What a terminase small subunit asks of a small helical binder

The target is the terminase small subunit, or possibly one domain of it.

Target sequence: MGNCEKNDWTKTKQYRNLKRFMIQDLENAGLNREPYLDMVGQYMAFWVQLQMLNQDINERGICVEYQNGNNQMGVTDNKSVAAAVRVNARMESILASLGYKARALKSGASAASGEDDEL
Starting binder sequence: NFFLLILLQQRMNKVFLAFAATRNKEEAIKMLEESMKLVKEIGGENSELAEDIIEQAKEYIKIIKQ

Computed backbone of the complex, before any changes:
Amino acid sequence: MGNCEKNDWTKTKQYRNLKRFMIQDLENAGLNREPYLDMVGQYMAFWVQLQMLNQDINERGICVEYQNGNNQMGVTDNKSVAAAVRVNARMESILASLGYKARALKSGASAASGEDDEL
Amino acid sequence: NFFLLILLQQRMNKVFLAFAATRNKEEAIKMLEESMKLVKEIGGENSELAEDIIEQAKEYIKIIKQ
Repeated sequence: MGNCEKNDWTKTKQYRNLKRFMIQDLENAGLNREPYLDMVGQYMAFWVQLQMLNQDINERGICVEYQNGNNQMGVTDNKSVAAAVRVNARMESILASLGYKARALKSGASAASGEDDEL
Repeated sequence: NFFLLILLQQRMNKVFLAFAATRNKEEAIKMLEESMKLVKEIGGENSELAEDIIEQAKEYIKIIKQ
């Protein structure tokens, strides 16, 4: 398959739904402004990359041929698996930043590290 | 609840990618099915997003079984 145009994930209903729900959630929390809106854009860009990597894994398999060890997941040979791990970790980091900011606004104890007001 | 759904989606992604590293087929499928159950319980007003997340988990399970 010589083409890069197998799927355009930015045109899918799933892309549009996820992005819309993220923005609506920010709006409901009063966070629909520049640092957080940029984070949504980054999340959606990584989400697209993740779908392309998952598609490659589905088509070529997770286990093609073990060449070099990597230190992350011990993946064998499909480099898309290691890339997907990194992309998903970036997406998780973005979500933590959004959750952290929301918690800071509610508790005012974002620097506490969870030692004083533990439930 | 939007964030809870997205965190479950993130967990499903990590389970699938960990399967690629560990080959624990039965464990990966079990964790994906548990996450799907939780997504279904949350559903409600975000049912469209929940359906998308469940569809992805089913695709992950399909890949793991092959």

Every structure and every verdict below is a prediction model's view of the interface, not a lab result.

Quick question: does Phe2→Ile make the binder bind the target better? The starting design is the first reference, and its Phe2, near the beginning of the binder's first helix, lies against the target's Phe21, Met22 and Asp25. Yes, predicted binding goes up, and the edit is carried forward. Ile2 keeps Phe21 and Asp25 but trades Met22 for Gln24. Nearby, the binder's Ile6 and Leu7 now reach the target's Tyr100, and Gln10 hydrogen-bonds to Tyr43. A plausible reason is that a smaller greasy side chain suits this spot better than a bulky ring.

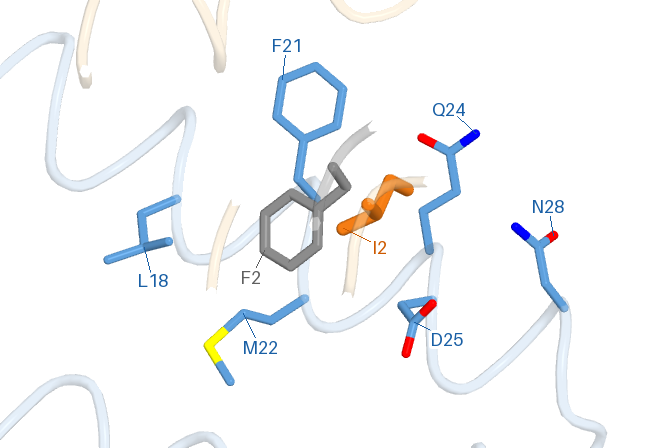
Phe2→Ile, with the old side chain in gray, the new one in orange and the target's residues in blue, among them Phe21, Met22, Gln24 and Asp25. Throughout, dashed lines are the polar contacts of just the one model drawn; the discussion ignores those that don't recur across predictions.

When you have a moment, how would you expect the Gln9→Met + Gln10→Phe + Arg23→Tyr variant to compare with the reference in predicted affinity? All three positions belong to the binder. Gln9, in the first helix, only grazes the target's Leu18, Tyr43 and Trp47. Its neighbor Gln10 hydrogen-bonds to Tyr43 and Asn88 and rests on Leu95. Arg23, in the loop after that helix, just brushes Cys63. The variant falls far short of the reference in the predictions, so the reference stays. Met9 settles on Leu18, and Phe10 covers Asn88, Glu92 and Leu95, but Tyr23 finds no lasting partner. Phe10 cannot replace the hydrogen bonds of Gln10, which may explain part of the loss, though the three edits are not separated.

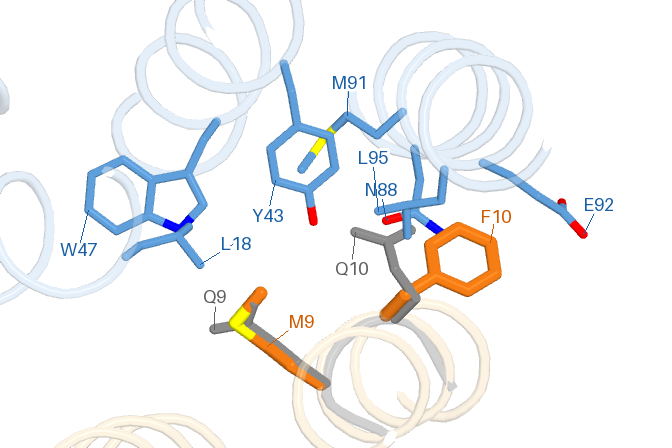
Gln9→Met and Gln10→Phe, with the target's Leu18, Tyr43, Asn88, Glu92 and Leu95 among the residues drawn.

If you can, please tell me: with the Asn1→Ser + Phe3→Arg + Gly43→Ala variant, does the binder become less sticky toward the target? Asn1, at the binder's tip, and Gly43, in the loop before its third helix, have no steady target contact. Phe3, in the first helix, lies on the target's Tyr100, Arg103 and Ala104. No, it is predicted to become stickier, and all three edits join the reference. Arg3 forms a salt bridge with the target's Asp25 while still touching Tyr100. Ser1 only skims Ala111, and Ala43 touches nothing. The new charge pairing is the likeliest contributor, but the edits came together, so the credit stays shared.

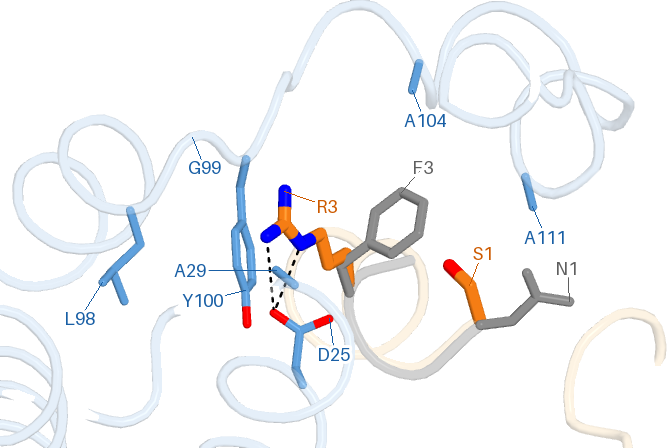
Asn1→Ser and Phe3→Arg, with the target's Asp25, Gly99, Tyr100, Ala104 and Ala111 among the residues drawn.

Is this binder improved by Leu7→Ile + Leu17→Arg? Both residues sit in the binder's first helix. Leu7 touches the target's Tyr100 and Leu105, and Leu17 nestles against Ala84 and Val85. It appears not; predicted binding worsens, and neither edit is kept. Ile7 actually touches more, adding Lys101 and Ala102. Arg17 keeps Val85 and gains a salt bridge with Glu92, but loses Ala84, and the binder's Asn13 loses its hydrogen bond to the target's Asn88. Putting a charge where a greasy side chain met Ala84 and Val85 may be the cost, though the pair was not split.

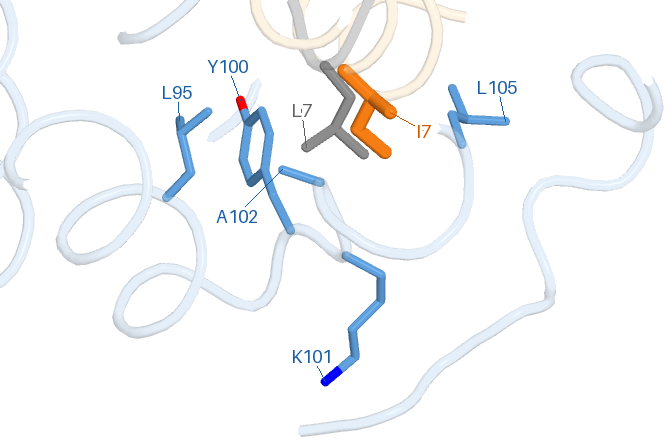
Leu7→Ile, with the target's Leu95, Tyr100, Lys101, Ala102 and Leu105.

Another quick question: does Ile2→Leu make the binder bind the target better? Ile2 of the binder currently touches the target's Phe21, Gln24 and Asp25. No, it is predicted to bind worse, so Ile2 stays. Leu2 holds on to Phe21 and Asp25 but lets go of Gln24, and the binder's Asn46 and Glu48 both lose their contact with Phe21. Leu and Ile are equally greasy and equal in size, so the difference probably lies in the shape of the side chain.

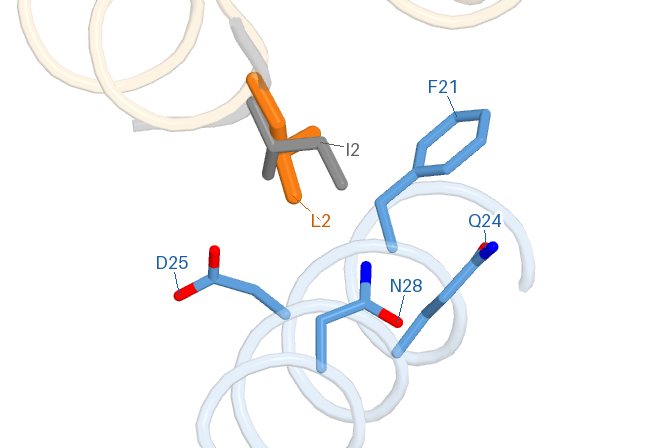
Ile2→Leu, with the target's Phe21, Gln24, Asp25 and Asn28.

Now I would like to know how the Ala20→Leu + Gln56→Met variant compares with the reference in predicted affinity. Ala20, late in the binder's first helix, sits on the target's Ile62 and Val81. Gln56, in the third helix, makes only faint contact with Gln51 and Asn54. The variant outperforms the reference in the predictions, and both edits are carried forward. Leu20 keeps both partners and adds Ile57, while Met56 still makes only faint contact, with Gln51. The binder's Gln10, Asn13 and Leu17 also gain contacts, with Tyr43, Leu50 and Asn88 respectively, although Phe16 and Phe19 lose theirs. A larger greasy side chain plausibly fills this greasy patch better, but what Met56 adds is unknown.

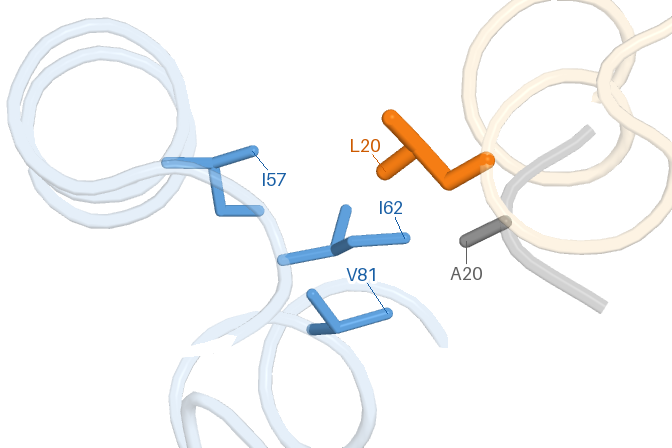
Ala20→Leu, with the target's Ile57, Ile62 and Val81.

Please tell me, if you can: with the Leu7→Ala + Glu48→Arg variant, does the binder become less sticky toward the target? In the binder's first helix, Leu7 rests on the target's Tyr100 and Lys101. At the start of its third helix, Glu48 forms a salt bridge with Arg20 and touches Phe21. Yes, much less sticky by prediction, and the reference stands. Ala7 reaches nothing on the target. Arg48 still touches Phe21 but now sits near Arg20 with the same charge. Lost greasy contact and like-charge repulsion could both contribute, and this variant cannot divide the blame.

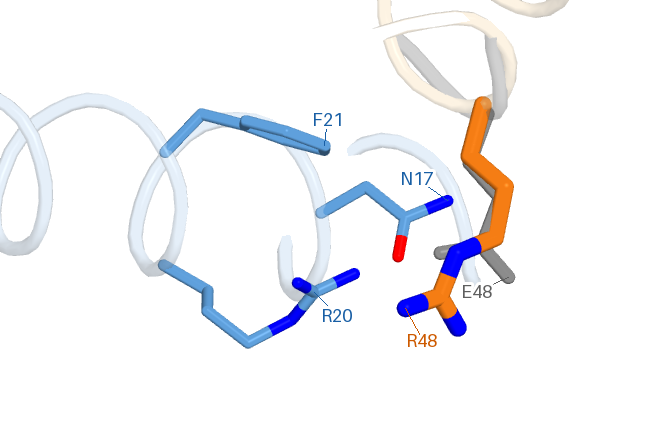
Glu48→Arg, with the target's Asn17, Arg20 and Phe21.

Is this binder improved by Ile2→Phe + Arg3→Phe + Glu48→Asp? The first two edits restore starting residues. In the reference, the binder's Ile2 touches the target's Phe21, Gln24 and Asp25, Arg3 pairs with Asp25 and touches Tyr100, and Glu48 pairs with Arg20 beside Phe21. It appears not; predicted binding worsens greatly, and the edits are dropped. Phe2 touches Phe21, Met22 and Asp25, and Phe3 lies on Gly99 and Arg103. Asp48 just grazes Asn17. Both salt bridges are gone, a likely part of the loss, though three edits share it.

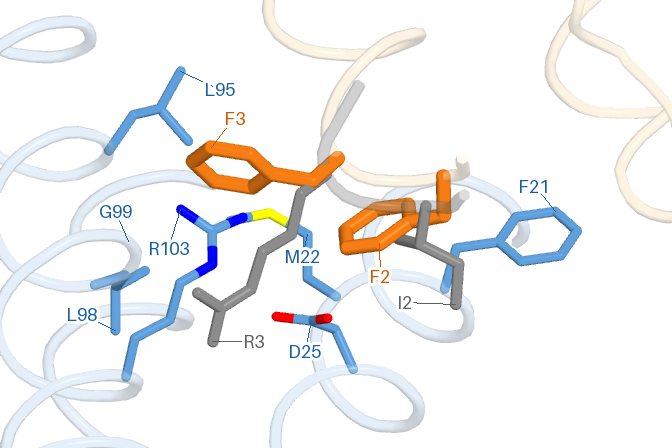
Ile2→Phe and Arg3→Phe, with the target's Phe21, Met22, Asp25, Gly99 and Arg103 among the residues drawn.

Does Ile63→Met make the binder bind the target better? Ile63, near the end of the binder's third helix, touches only the target's Asn58. No, predicted binding stays about the same, and the reference keeps Ile63. Met63 touches Asn58 too. One greasy side chain has replaced another against a single polar neighbor, which may be why so little changes.

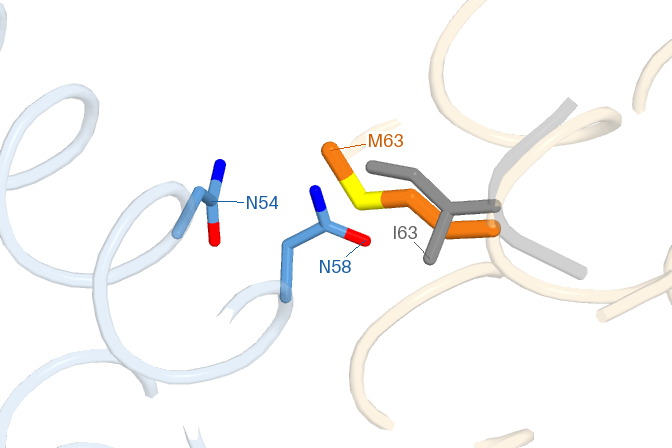
Ile63→Met, with the target's Asn54 and Asn58.

When you can spare a moment, consider how the Leu7→Ala variant compares with the reference in predicted affinity. The binder's Leu7 lies on the target's Tyr100 and Lys101. The variant falls short of the reference, so Leu7 remains. Ala7 has no steady target contact, and small gains elsewhere, Lys14 against Glu92 and Met56 against Trp47, do not make up for it. Ala is probably too short to cover this patch. The loss is plain here but large when Glu48→Arg is added, which suggests that Arg48 carries a cost of its own.

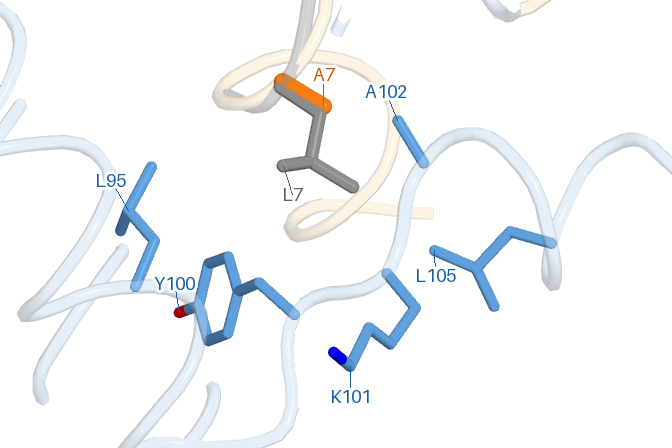
Leu7→Ala, with the target's Leu95, Tyr100, Lys101, Ala102 and Leu105.

With the Gln66→Tyr variant, does the binder become less sticky toward the target? Gln66 is the binder's last residue, and it does little more than skim the target's Asn58. Yes, less sticky by prediction, and the edit is not kept. Tyr66 has no steady contact at all. Far away, the binder's Gln10 loses its contacts with Tyr43 and Glu92, while Met56 gains Trp47. Nothing local accounts for a drop of this size, so the cause stays open.

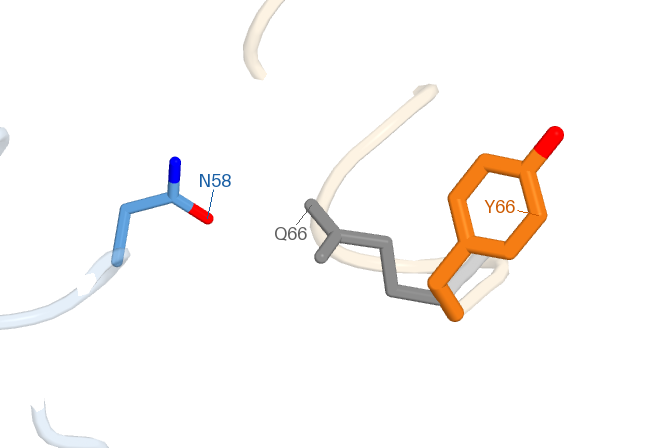
Gln66→Tyr, with the target's Asn58.

Is this binder improved by Arg3→Lys + Arg23→His + Leu49→Ile? In the binder's first helix, Arg3 pairs with the target's Asp25 and touches Tyr100. Arg23, in the following loop, lies on Ile62, and Leu49, in the third helix, covers Leu18 and Phe21. It appears not; predicted binding worsens, and the reference is unchanged. Lys3 and Ile49 keep every one of those contacts, whereas His23 loses Ile62. Gln10 also loses Tyr43. The shorter His may simply not reach, but the three edits cannot be told apart.

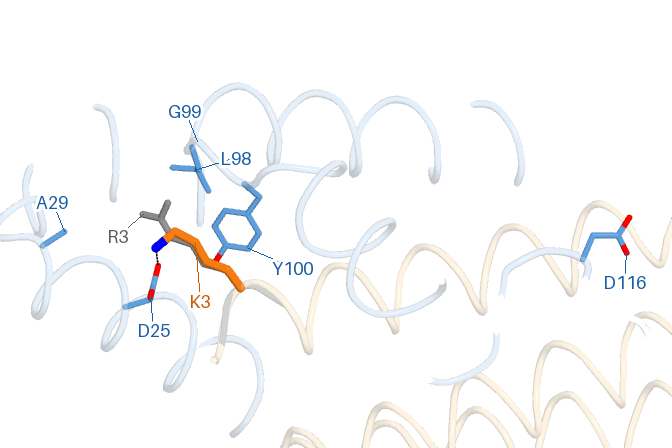
Arg3→Lys, with the target's Asp25, Gly99, Tyr100 and Asp116 among the residues drawn.

Quick question again: does Gln10→Tyr make the binder bind the target better? Gln10, midway along the binder's first helix, hydrogen-bonds to the target's Tyr43 and Asn88 and also touches Met91, Glu92 and Leu95. No, it is predicted to bind worse, and Gln10 stays. Tyr10 still covers Asn88, Glu92 and Leu95, but both hydrogen bonds and the contact with Met91 are gone. The binder's Lys14 loses its salt bridge with Glu92 as well. A bulky ring seems a poor substitute for a compact polar side chain here.

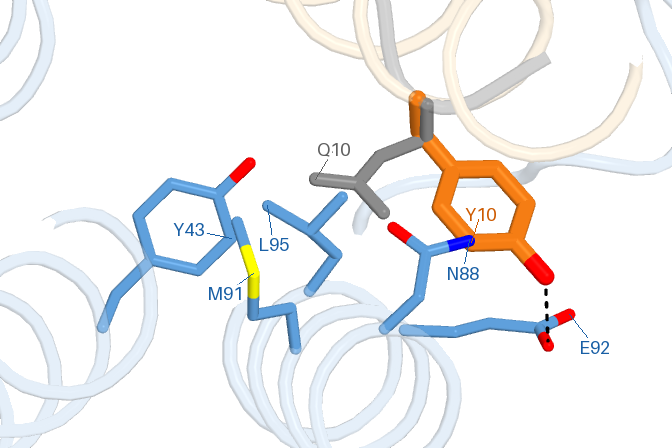
Gln10→Tyr, with the target's Tyr43, Asn88, Met91, Glu92 and Leu95.

I would also like to know how the Leu7→Tyr + Lys14→His + Gln66→Tyr variant compares with the reference in predicted affinity. On the binder, Leu7 touches the target's Tyr100 and Lys101, Lys14 forms a salt bridge with Glu92, and Gln66 skims Asn58. The variant falls far short of the reference and is set aside. Tyr7 touches Leu105 instead, His14 trades the salt bridge for a hydrogen bond to Asn88, and Tyr66 touches nothing steadily. Gln66→Tyr alone costs something, but less than this. The lost charge pairing at Lys14 may add to it, as may the change at Leu7.

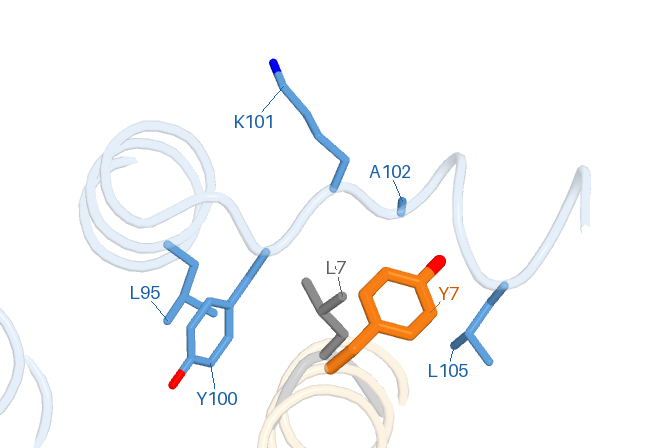
Leu7→Tyr, with the target's Leu95, Tyr100, Lys101, Ala102 and Leu105.

With the Arg3→Glu + Leu49→Ile variant, does the binder become less sticky toward the target? The binder's Arg3 pairs with the target's Asp25 and touches Tyr100, while Leu49 covers Leu18 and Phe21. Yes, far less sticky in the predictions, so both original residues stay. Glu3 finds a new salt bridge with Arg103 but sits close to Asp25, which carries the same charge. Ile49 keeps its partners, and Gln10 loses Tyr43 and Met91. Repulsion between Glu3 and Asp25 is a likely cause, though Ile49 came along with it.

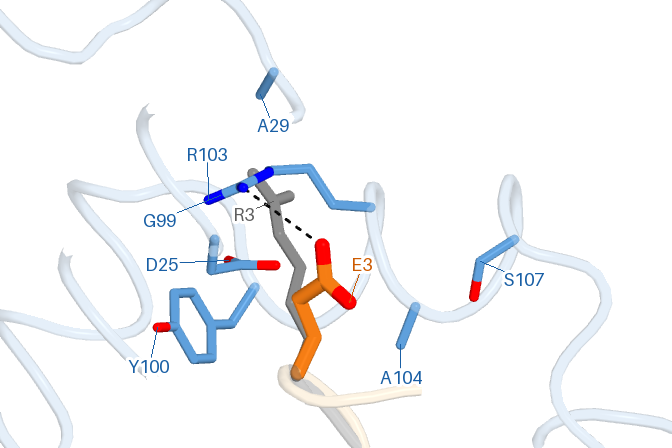
Arg3→Glu, with the target's Asp25, Tyr100, Arg103 and Ser107 among the residues drawn.

Is this binder improved by Ile2→His? The binder's Ile2 touches the target's Phe21, Gln24 and Asp25. It appears not; predicted binding worsens greatly, and Ile2 is retained. His2 keeps only Phe21. Around it, the binder's Ile6 loses Met22 and Asn46 loses Phe21. A polar ring probably suits this position less well than a compact greasy side chain.

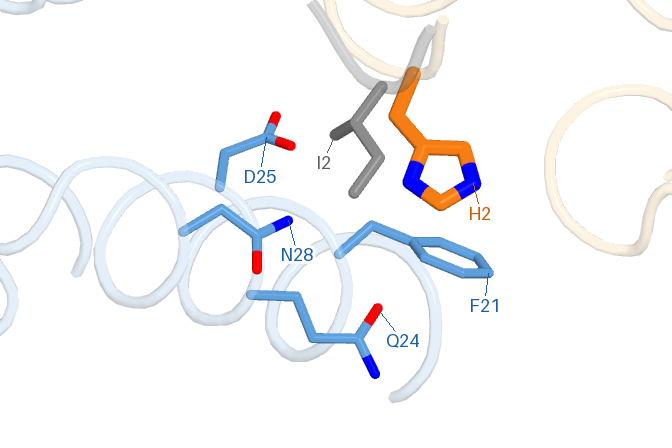
Ile2→His, with the target's Phe21, Gln24, Asp25 and Asn28.

And does Leu8→Gln + Glu48→Asp make the binder bind the target better? Leu8, in the binder's first helix, only brushes the target's Leu105, while Glu48 pairs with Arg20 and touches Phe21. No, predicted binding stays about the same, and the reference is kept. Gln8 has no steady contact, but Asp48 keeps both the salt bridge and Phe21. Elsewhere Arg3 and Gln9 each gain a hydrogen bond, and Glu55 loses one. Keeping the negative charge at position 48 may explain the small effect, though two opposing effects could also cancel.

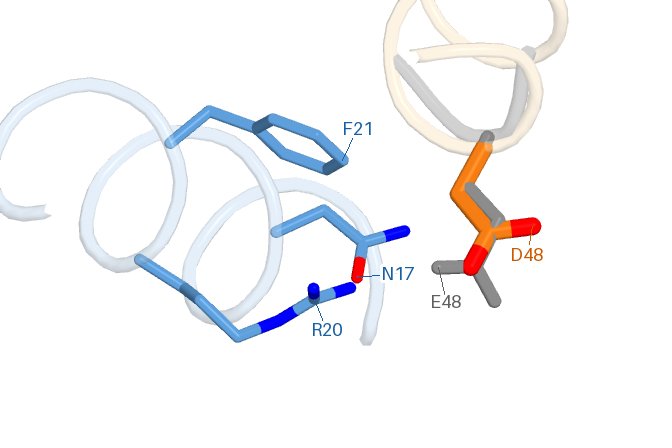
Glu48→Asp, with the target's Asn17, Arg20 and Phe21.

The overall best is therefore the reference in place since Ala20→Leu + Gln56→Met. It also carries Phe2→Ile and Asn1→Ser + Phe3→Arg + Gly43→Ala, and it is predicted to bind far better than the starting design.

Final binder sequence: SIRLLILLQQRMNKVFLAFLATRNKEEAIKMLEESMKLVKEIAGENSELAEDIIEMAKEYIKIIKQ

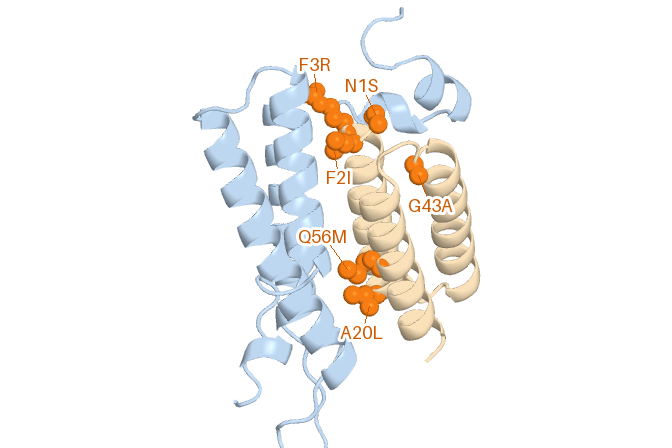
The whole final complex, with the target in pale blue, the binder in pale orange, and the side chains that differ from the start as orange spheres.

So what does this target want from a binder? The predictions favor a first helix that carries most of the interface. Position 2 wants Ile beside the target's Phe21; Phe, Leu and His all do worse there, with Phe's return tested only alongside other edits. Position 3 appears to want a positive charge facing Asp25. Glu and Phe there accompany large losses, and Lys keeps the contacts but has not been tested alone. Position 7 needs a greasy side chain of Leu's size against Tyr100, since Ala is too small; Ile and Tyr remain unresolved.

Position 10 favors Gln, which can hydrogen-bond to Tyr43 and Asn88, over an aromatic ring. Lys14 pairs with Glu92 and is probably worth keeping. Positions 17 and 20 lie on greasy surface, around Ala84 and Val85 and around Ile57, Ile62 and Val81, so Leu looks suitable at both, though neither was tested alone. On the third helix, position 48 should stay negative to face Arg20, and Leu49 covers Leu18 and Phe21.

The edges are less clear. Position 63 tolerates Ile or Met, while Tyr at position 66 is best avoided, even though its contacts don't show why. Above all, avoid placing a charge beside its like, trading hydrogen-bonding side chains for bulky rings, or shrinking greasy side chains that already cover the target.